# Minibinder design against endoribonuclease YbeY

Target, bacterial endoribonuclease YbeY: MRVLIRNQQRRPVDRQWLRRIARRAIEVERGARGAELSVLLTGDDMIRDLNRRYRGADAATDVLAFPQEEGEGASAESLPQAGEMLLGDVVISVEAAARQAAEQGHSLDRELGLLLVHGILHLLGWDDSTPRQRRRMMERGREVVDSL

Starting binder: DEKAELLRRATNAFEALFRRARKRAKDDEEAQKAFQEVAEEAEERLIEKGFSPSEAREYIRRIEIRLLMQWEREDD

Backbone model:
């Protein structure tokens, strides 16, 4: 299982803990099968720009999930496939996470973990189109984070 | 095969354009505008080569996200 995390903003982040969260979420939802995930940690301006250009919404957001296409990223076309499932990319605004953590009264690391699980569930096909579906996703996210 | 090679060369060219735009920008706002312009031009070039608009947009999105994942390594 391969989890790549890139921090492209200046606030320190516990990337090792986030990697553990991602592995736990994928393991719980898919079992022991291997997977590849990329996580981009950025700020409000970049995530809003990506949301506007590629999701058609110009609004502040905290997390985006983009499916990974075959053969484009770390698995070059000339490389043998290891049998891992390419999940895609999760983009998180650390600025948004910091505000939400303060509002909720918990640590930044916890908020980032919750957002990361939310993004991973989307990559795994979960849907939050209704209030019930959204509640289920949030409850599942808390279960994953609390299991660590 | 020829389509895959075309995409590979296009990816390398777009990657170079994104990196140049990043280096020339004086602040984040300028970089974001430049990235948008590079992405729009790259999409148009793929359409000229026979990709549908939706295919081109999806491909360019994946390239841009991939490059943003690599950006920290370029700055270190």
């Amino acid at each position: 299982m391969r989890v790549l995390i890139r921090n492209q903003q200046r606030r320190p982040v516990d990337r090792q803990w986030l990697r553990r969260i991602a592995r736990r979420a994928i393991e719980v939802e898919r079992g022991a099968r291997g997977a590849e995930l990329s996580v981009l940690l950025t700020g409000d301006d970049m995530i809003r720009d990506l949301n506007r250009r590629y999701r058609g919404a110009d609004a502040a957001t905290d997390v985006l999930a983009f499916p990974q296409e075959e053969g484009e990223g770390a698995s070059a076309e000339s490389l043998p496939q290891a049998g891992e499932m390419l999940l895609g990319d999760v983009v998180i605004s650390v600025e948004a996470a910091a505000r939400q953590a303060a509002e909720q009264g918990h640590s930044l690391d916890r908020e980032l973990g919750l957002l990361l699980v939310h993004g991973i569930l989307h990559l795994l096909g979960w849907d939050d189109s209704t209030p019930r579906q959204r509640r289920r996703m949030m409850e599942r996210g808390r279960e994953v984070v609390d299991s660590l | 095969d020829e389509k895959a090679e075309l995409l590979r060369r296009a990816t390398n060219a777009f990657e170079a354009l994104f990196r140049r735009a990043r280096k020339r920008a004086k602040d984040d706002e300028e970089a974001q505008k430049a990235f948008q312009e590079v992405a729009e031009e790259a999409e148009e070039r793929l359409i000229e080569k026979g990709f549908s608009p939706s295919e081109a947009r999806e491909y360019i999105r994946r390239i841009e996200i991939r490059l943003l994942m690599q950006w920290e390594r370029e700055d270190d």

All structures here are modeled, and the binding effects estimated from them have not been tested experimentally.

## Binder helices 2 and 3 around target Met46, Arg53 and Tyr54

Step 1, Gln32Met + Arg62Asp + Glu64Asn, is predicted to bind far worse, so the starting binder remains the working design. The variant cannot be placed reliably. Originally, Gln32 hydrogen-bonds to the target's Asp45 backbone, while Glu64 forms a salt bridge with target Arg53 and a hydrogen bond with target Tyr54. Removing that amide and that charge may both contribute.

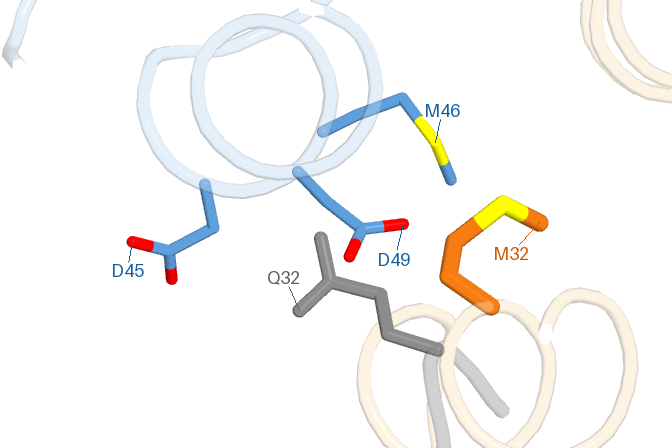
Gln32Met laid onto the earlier pose, with the old side chain gray, the new one orange, and target Asp45, Met46 and Asp49 blue. Only one of the repeated predictions is pictured each time, with dashes for its possible hydrogen bonds; some don't hold up in repeat predictions, and the text doesn't count them.

Step 2, Gln32Asn + Arg57Lys + Arg62Lys, is predicted to bind better and becomes the working design. Lys62 forms a salt bridge with target Glu69, where arginine had no lasting partner. The shorter Asn32 gives up target Asp45 but stays against Met46, and Lys57 only grazes target Tyr54, which binder Ile60 now meets. The new charge pair may help, though its effect is not isolated.

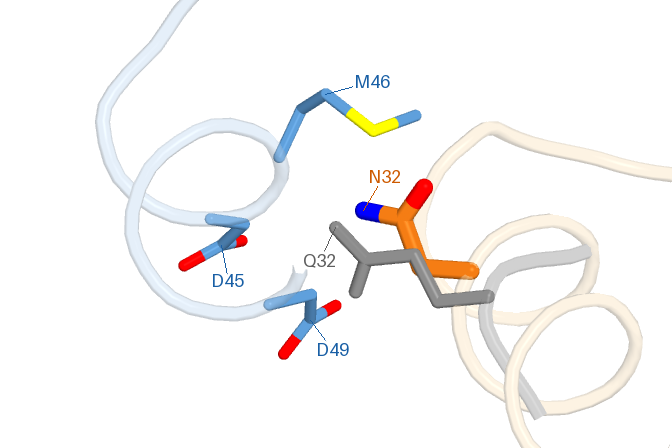
Gln32Asn beside target Asp45, Met46 and Asp49.

In step 3, Glu58Arg + Glu72Lys gives a predicted gain and is kept. Glu58 sat close to target Glu69, whereas Arg58 has no persistent contact, suggesting relief of repulsion between two acids. Binder Arg61 gains a hydrogen bond to the target's Pro67 backbone, and position 72 still only brushes target Gln8.

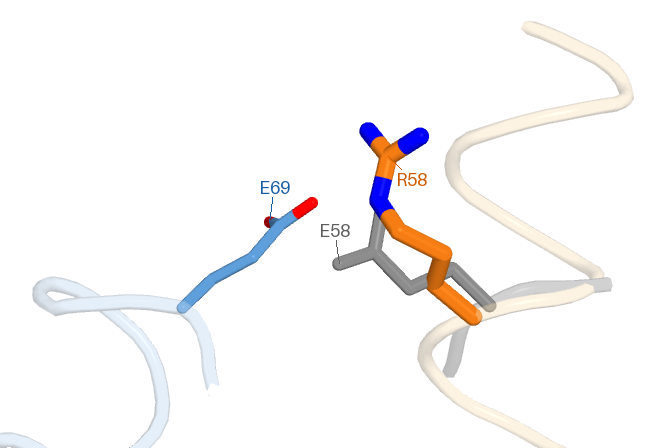
Glu58Arg with target Glu69.

Step 4, Asp28Leu + Ala31Leu + Ile65Met, outperforms the working design in silico and replaces it. Leu28 and Leu31 bring previously idle positions against target Gln8 and Met46, respectively. Met65 keeps isoleucine's contacts with target Phe66 and Asp89 and also reaches Leu40 and Val91. Together, the mutations probably bury more nonpolar surface.

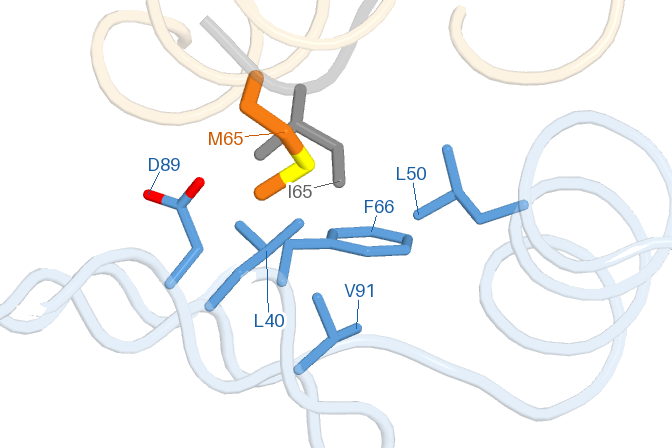
Ile65Met among target Leu40, Phe66, Asp89 and Val91.

Step 5, Ala4Asn + Ala39Gln + Arg61Gln, brings a predicted loss and is dropped. Gln61 still lies against target Tyr54 and Phe66 but lacks arginine's bond to the Pro67 backbone and salt bridge with Glu70. Binder Leu28 and Leu31 also lose their contacts. These losses seem to outweigh Gln39's new hydrogen bonds to target Arg53; position 4 stays outside the interface.

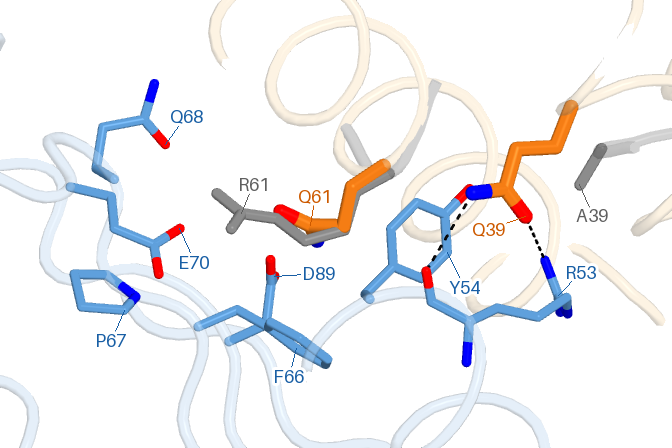
Arg61Gln + Ala39Gln near target Arg53, Tyr54, Phe66, Pro67 and Glu70.

Lys57Trp alone, in step 6, is predicted to bind far worse. Tryptophan rests against target Arg53 and Tyr54 but loses lysine's hydrogen bond to the Arg53 backbone. Further along, the backbone bond to target Arg6 passes from binder Met69 to Trp71, so the bulky ring may disturb how helix 3 sits.

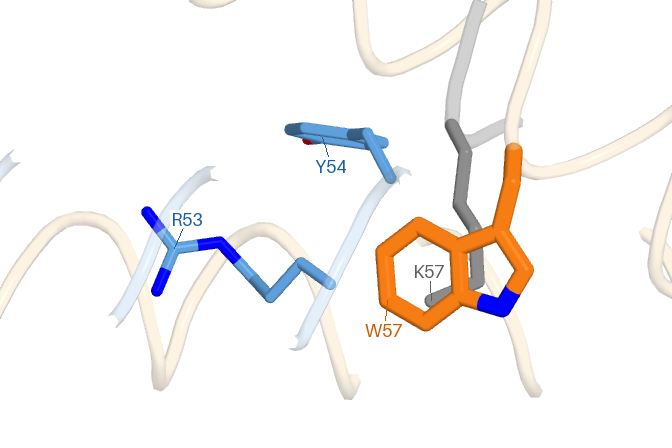
Lys57Trp beside target Arg53 and Tyr54.

Step 7, Lys57Val + Lys62Arg + Glu64Leu + Arg73Trp, underperforms by a wide margin in silico. Leu64 trades polar bonds to target Arg53 and Tyr54 for nonpolar contact with Leu50 and Tyr54. Positions 57, 62 and 73 lose hydrogen bonds to the target backbone at Arg53, Gln68 and Gln8, respectively. Nonpolar contact apparently cannot replace this polar network.

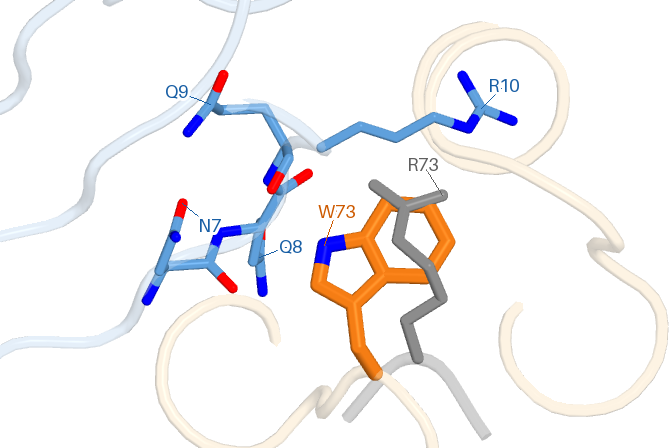
Arg73Trp near target Gln8, Gln9 and Arg10.

With Leu31Val + Lys62Arg + Glu64Phe, step 8 produces a large predicted loss. The shorter Val31 no longer reaches target Met46, and Arg62 loses the bond to target Gln68. Phe64 meets target Met46 and Leu50 but cannot pair with Arg53, again suggesting that binder position 64 needs its acid.

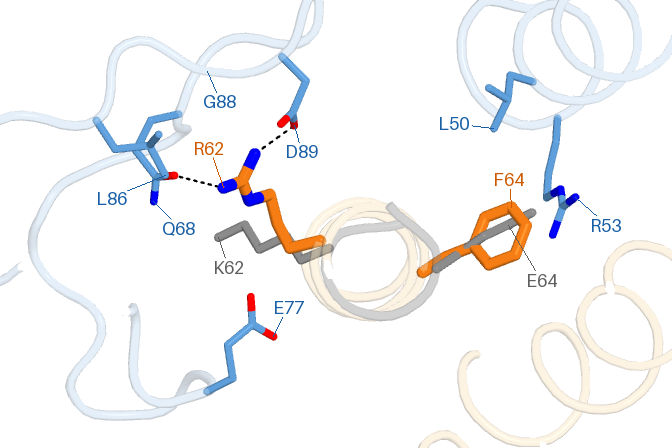
Glu64Phe + Lys62Arg with target Leu50, Arg53 and Gln68.

## The nonpolar patch around target Leu40 and its rim

Step 9, Leu68Tyr + Met69Phe, is predicted to bind far worse than the working design, still that of step 4. Tyr68 keeps target Met46 but loses Leu40 and Leu50, and Phe69 loses target Val39 and Leu40. Both retain their backbone hydrogen bonds, so the likely problem is shape: flat rings seem to fit this patch less well than aliphatic chains.

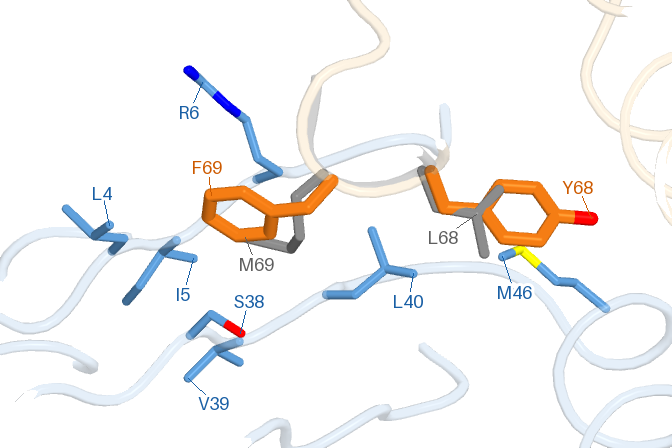
Met69Phe + Leu68Tyr with target Leu4, Arg6, Val39, Leu40 and Met46.

Step 10, Ala4Arg + Glu64Asp + Met65Lys, underperforms heavily in silico. No dependable binding arrangement emerges. Lysine would put a charge where Met65 touches target Leu40, Phe66 and Val91, which may be costly despite nearby Asp89. Asp64 also shortens the acid that reaches target Arg53.

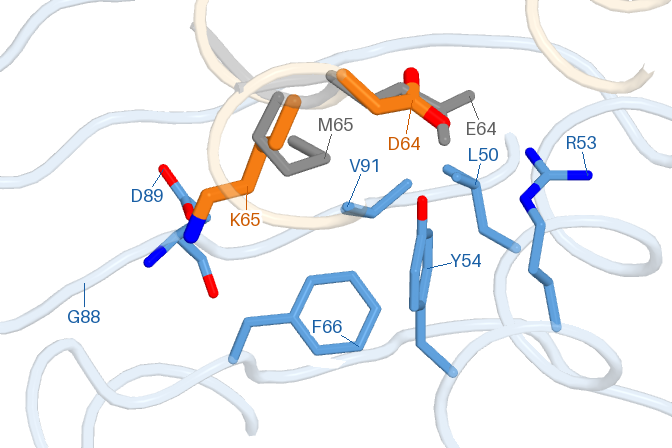
Met65Lys + Glu64Asp laid onto the earlier pose, near target Arg53, Tyr54, Phe66, Asp89 and Val91.

In step 11, Leu28Ile + Lys57Glu + Glu64Asp + Leu68Phe gives a large predicted loss. The binder shifts: Phe68 leaves target Leu40, loses its backbone bond to target Gln8, and moves toward Arg53 and Tyr54. Glu57 disengages, and Ile28 swaps target Gln8 for Asp49. Asp64 preserves glutamate's polar bonds, so the displacement seems the likelier explanation.

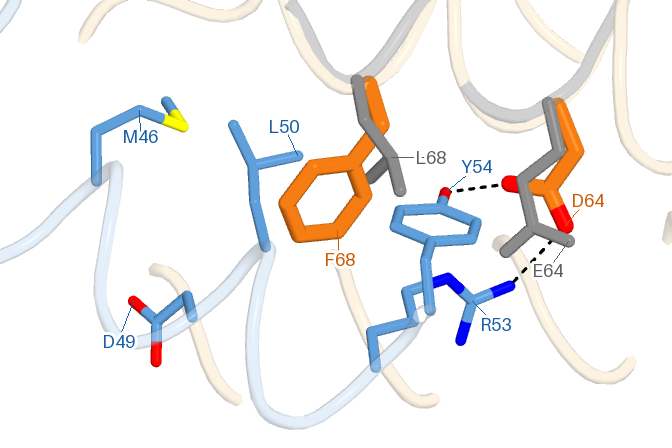
Leu68Phe + Glu64Asp, with the old binder laid onto the new pose, near target Met46, Leu50, Arg53 and Tyr54.

Step 12, Asn32Leu + Leu68Asp + Met69Trp, is predicted to bind much worse. Its placement is uncertain, leaving only the old contacts as clues. Leu32 cannot make asparagine's hydrogen bond to target Asp49, Asp68 would bring charge into the nonpolar patch, and Trp69 may be too bulky for methionine's place on the target strands.

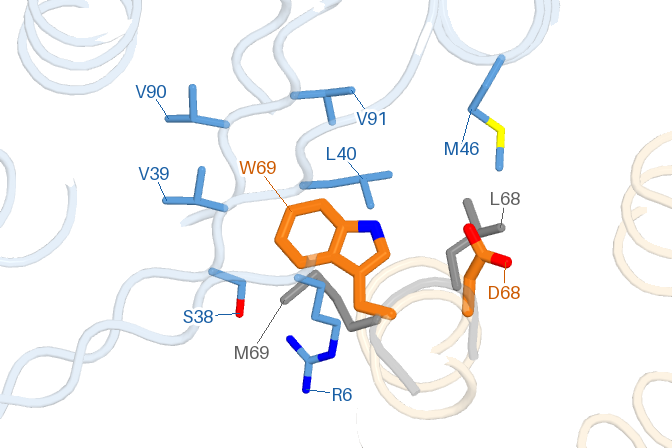
Met69Trp + Leu68Asp with target Arg6, Ser38, Leu40 and Met46.

Ile60Val + Arg61Val + Leu68Tyr, step 13, strongly underperforms in silico, and its modeled position is unreliable. Valine cannot reproduce Arg61's polar bonds to target Pro67 and Glu70, and Tyr68 may again fit poorly beside target Leu40.

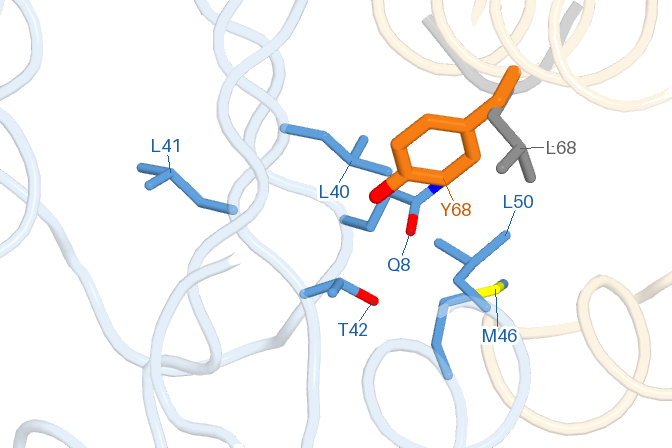
Leu68Tyr laid onto the earlier pose, near target Gln8, Leu40, Met46 and Leu50.

Step 14, Leu7Ile + Leu28Ile + Leu68Phe, is another large predicted loss, without a trustworthy complex. All three positions remain hydrophobic, so shape probably matters. Phe68 is a suspect, but Ile28 accompanies it here as in step 11, and Ile7 could affect the binder's own fold.

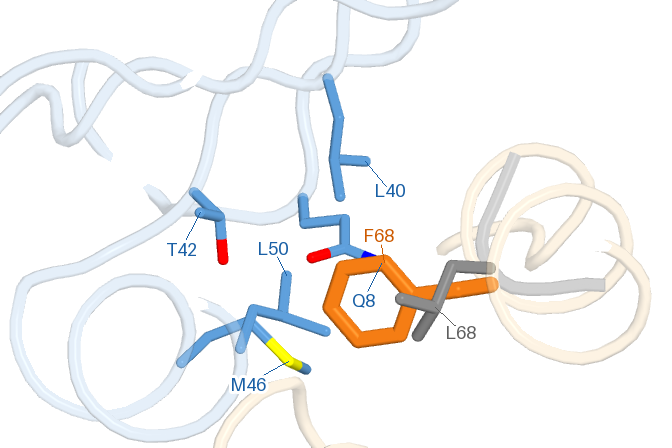
Leu68Phe laid onto the earlier pose, among target Leu40, Met46 and Leu50.

In step 15, Ala4His + Leu28Thr + Asn32Tyr + Lys57Leu is predicted to bind far worse and cannot be positioned with confidence. Leucine lacks the amine that links Lys57 to the target's Arg53 backbone, and tyrosine may crowd the site where Asn32 bonds to target Asp49.

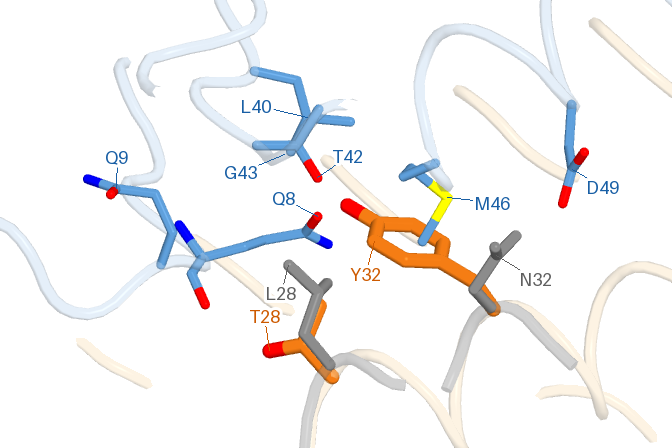
Asn32Tyr + Leu28Thr laid onto the earlier pose, near target Gln8, Met46 and Asp49.

## The binder's tail near target Gln8 and Arg10

Step 16, Glu74Pro, outperforms the step 4 design in silico and is carried forward. Neither residue holds a contact with the target, so contacts do not explain the result. Proline may restrict the tail to a useful shape.

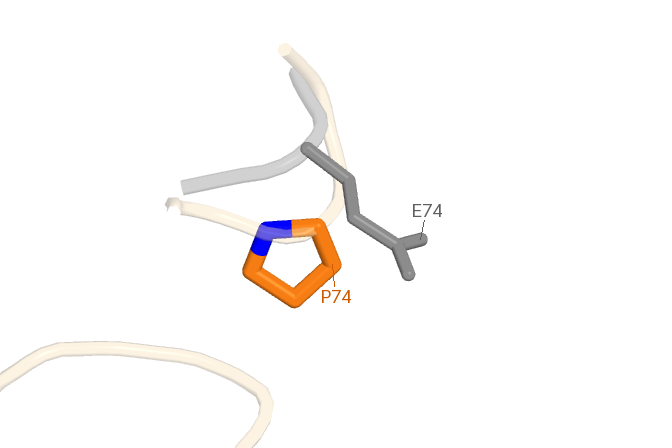
Glu74Pro, with no target residue close enough to be drawn.

Step 17, Lys62Thr + Trp71Asn + Asp75Glu, is predicted to bind worse and is set aside. Asn71 gains a backbone bond to target Arg6 but gives up tryptophan's contact with Gln8, and Glu75 loses the salt bridge with target Arg10. Binder Arg61 and Arg73 also lose bonds to target Glu70 and Gln8, respectively, so the cost may be spread widely.

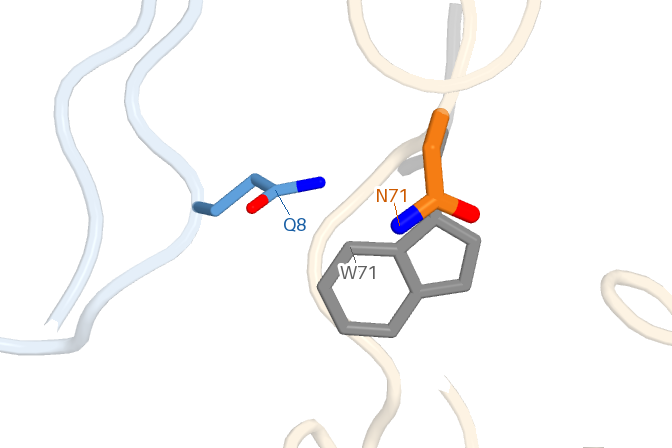
Trp71Asn beside target Gln8.

## Binder helix 2 beside target Arg53

Glu40Asp, in step 18, leaves predicted binding about the same and is not adopted. Glu40 has no stable target partner here and aspartate only skims target Arg53, consistent with little effect.

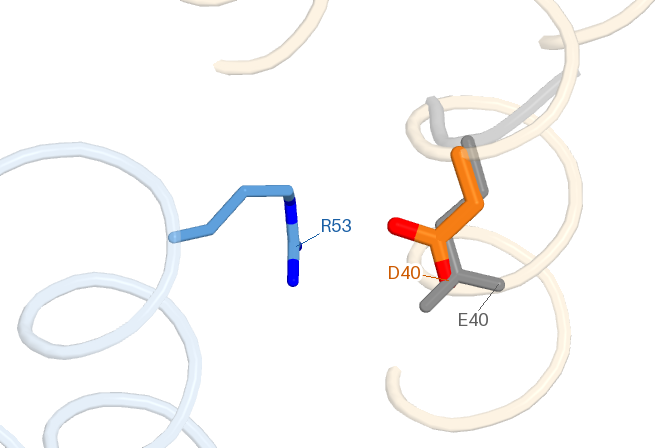
Glu40Asp near target Arg53.

Step 19, Lys26Arg + Gln36Ser + Glu43Leu + Glu44Ala, yields a predicted gain and is kept. Ser36 hydrogen-bonds to target Arg53, which glutamine simply leaned against. Leu43 newly touches that arginine and binder Glu40 forms a salt bridge with it, although binder Asp75 loses its bridge to target Arg10. Positions 26 and 44 stay out of contact, so fuller engagement of Arg53 is a plausible explanation.

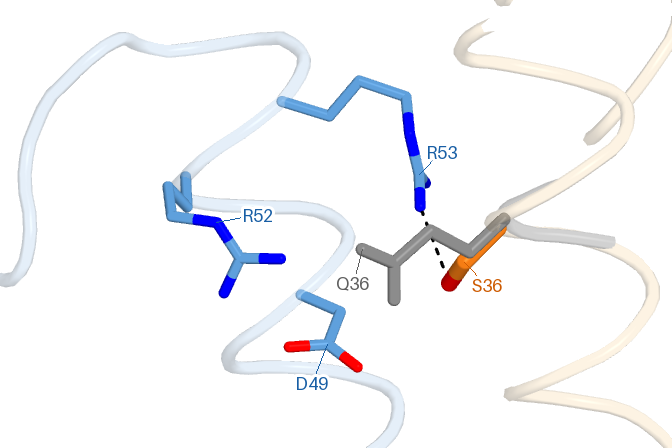
Gln36Ser with target Asp49, Arg52 and Arg53.

## The whole interface

The best design overall combines steps 2, 3, 4, 16 and 19 and is predicted to bind far better than the start, with a confidently modeled interface.

Final binder: DEKAELLRRATNAFEALFRRARKRARDLEELNKAFSEVAEEALARLIEKGFSPSEAKRYIRKIEMRLLMQWKRPDD

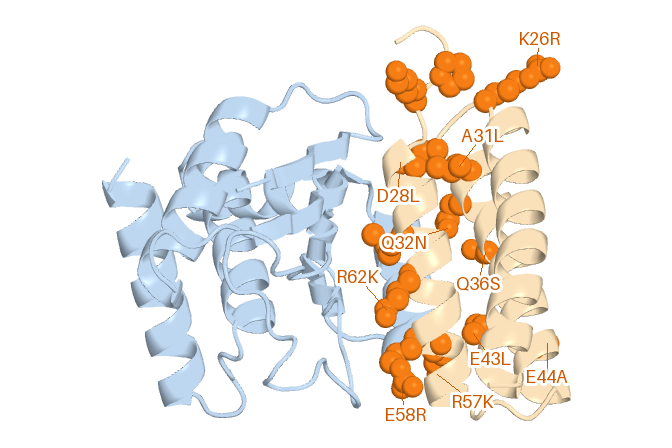
The final complex, with the target pale blue, the binder pale orange, and side chains that differ from the start as orange spheres.

The predictions favor an aliphatic center: binder Met65, Leu68 and Met69 around target Leu40, with Leu31 against target Met46. Backbone hydrogen bonds tie binder positions 68 and 69 to target Gln8 and Arg6.

Around that center, they favor matched polar groups: Glu64 for target Arg53 and Tyr54, a small amide at 32 for target Asp49, and long basic side chains at 57, 61 and 62 along target Tyr54 and Phe66 to Gln68. Binder Ser36, Glu40 and Leu43 surround target Arg53, and proline suits binder position 74.

The modeled results argue against aromatic or charged replacements in the center, losing the acid at 64, tryptophan at 57, and an acid at 58 facing target Glu69. Of these warnings, only Lys57Trp rests on a single mutation; the others are inferred from combinations.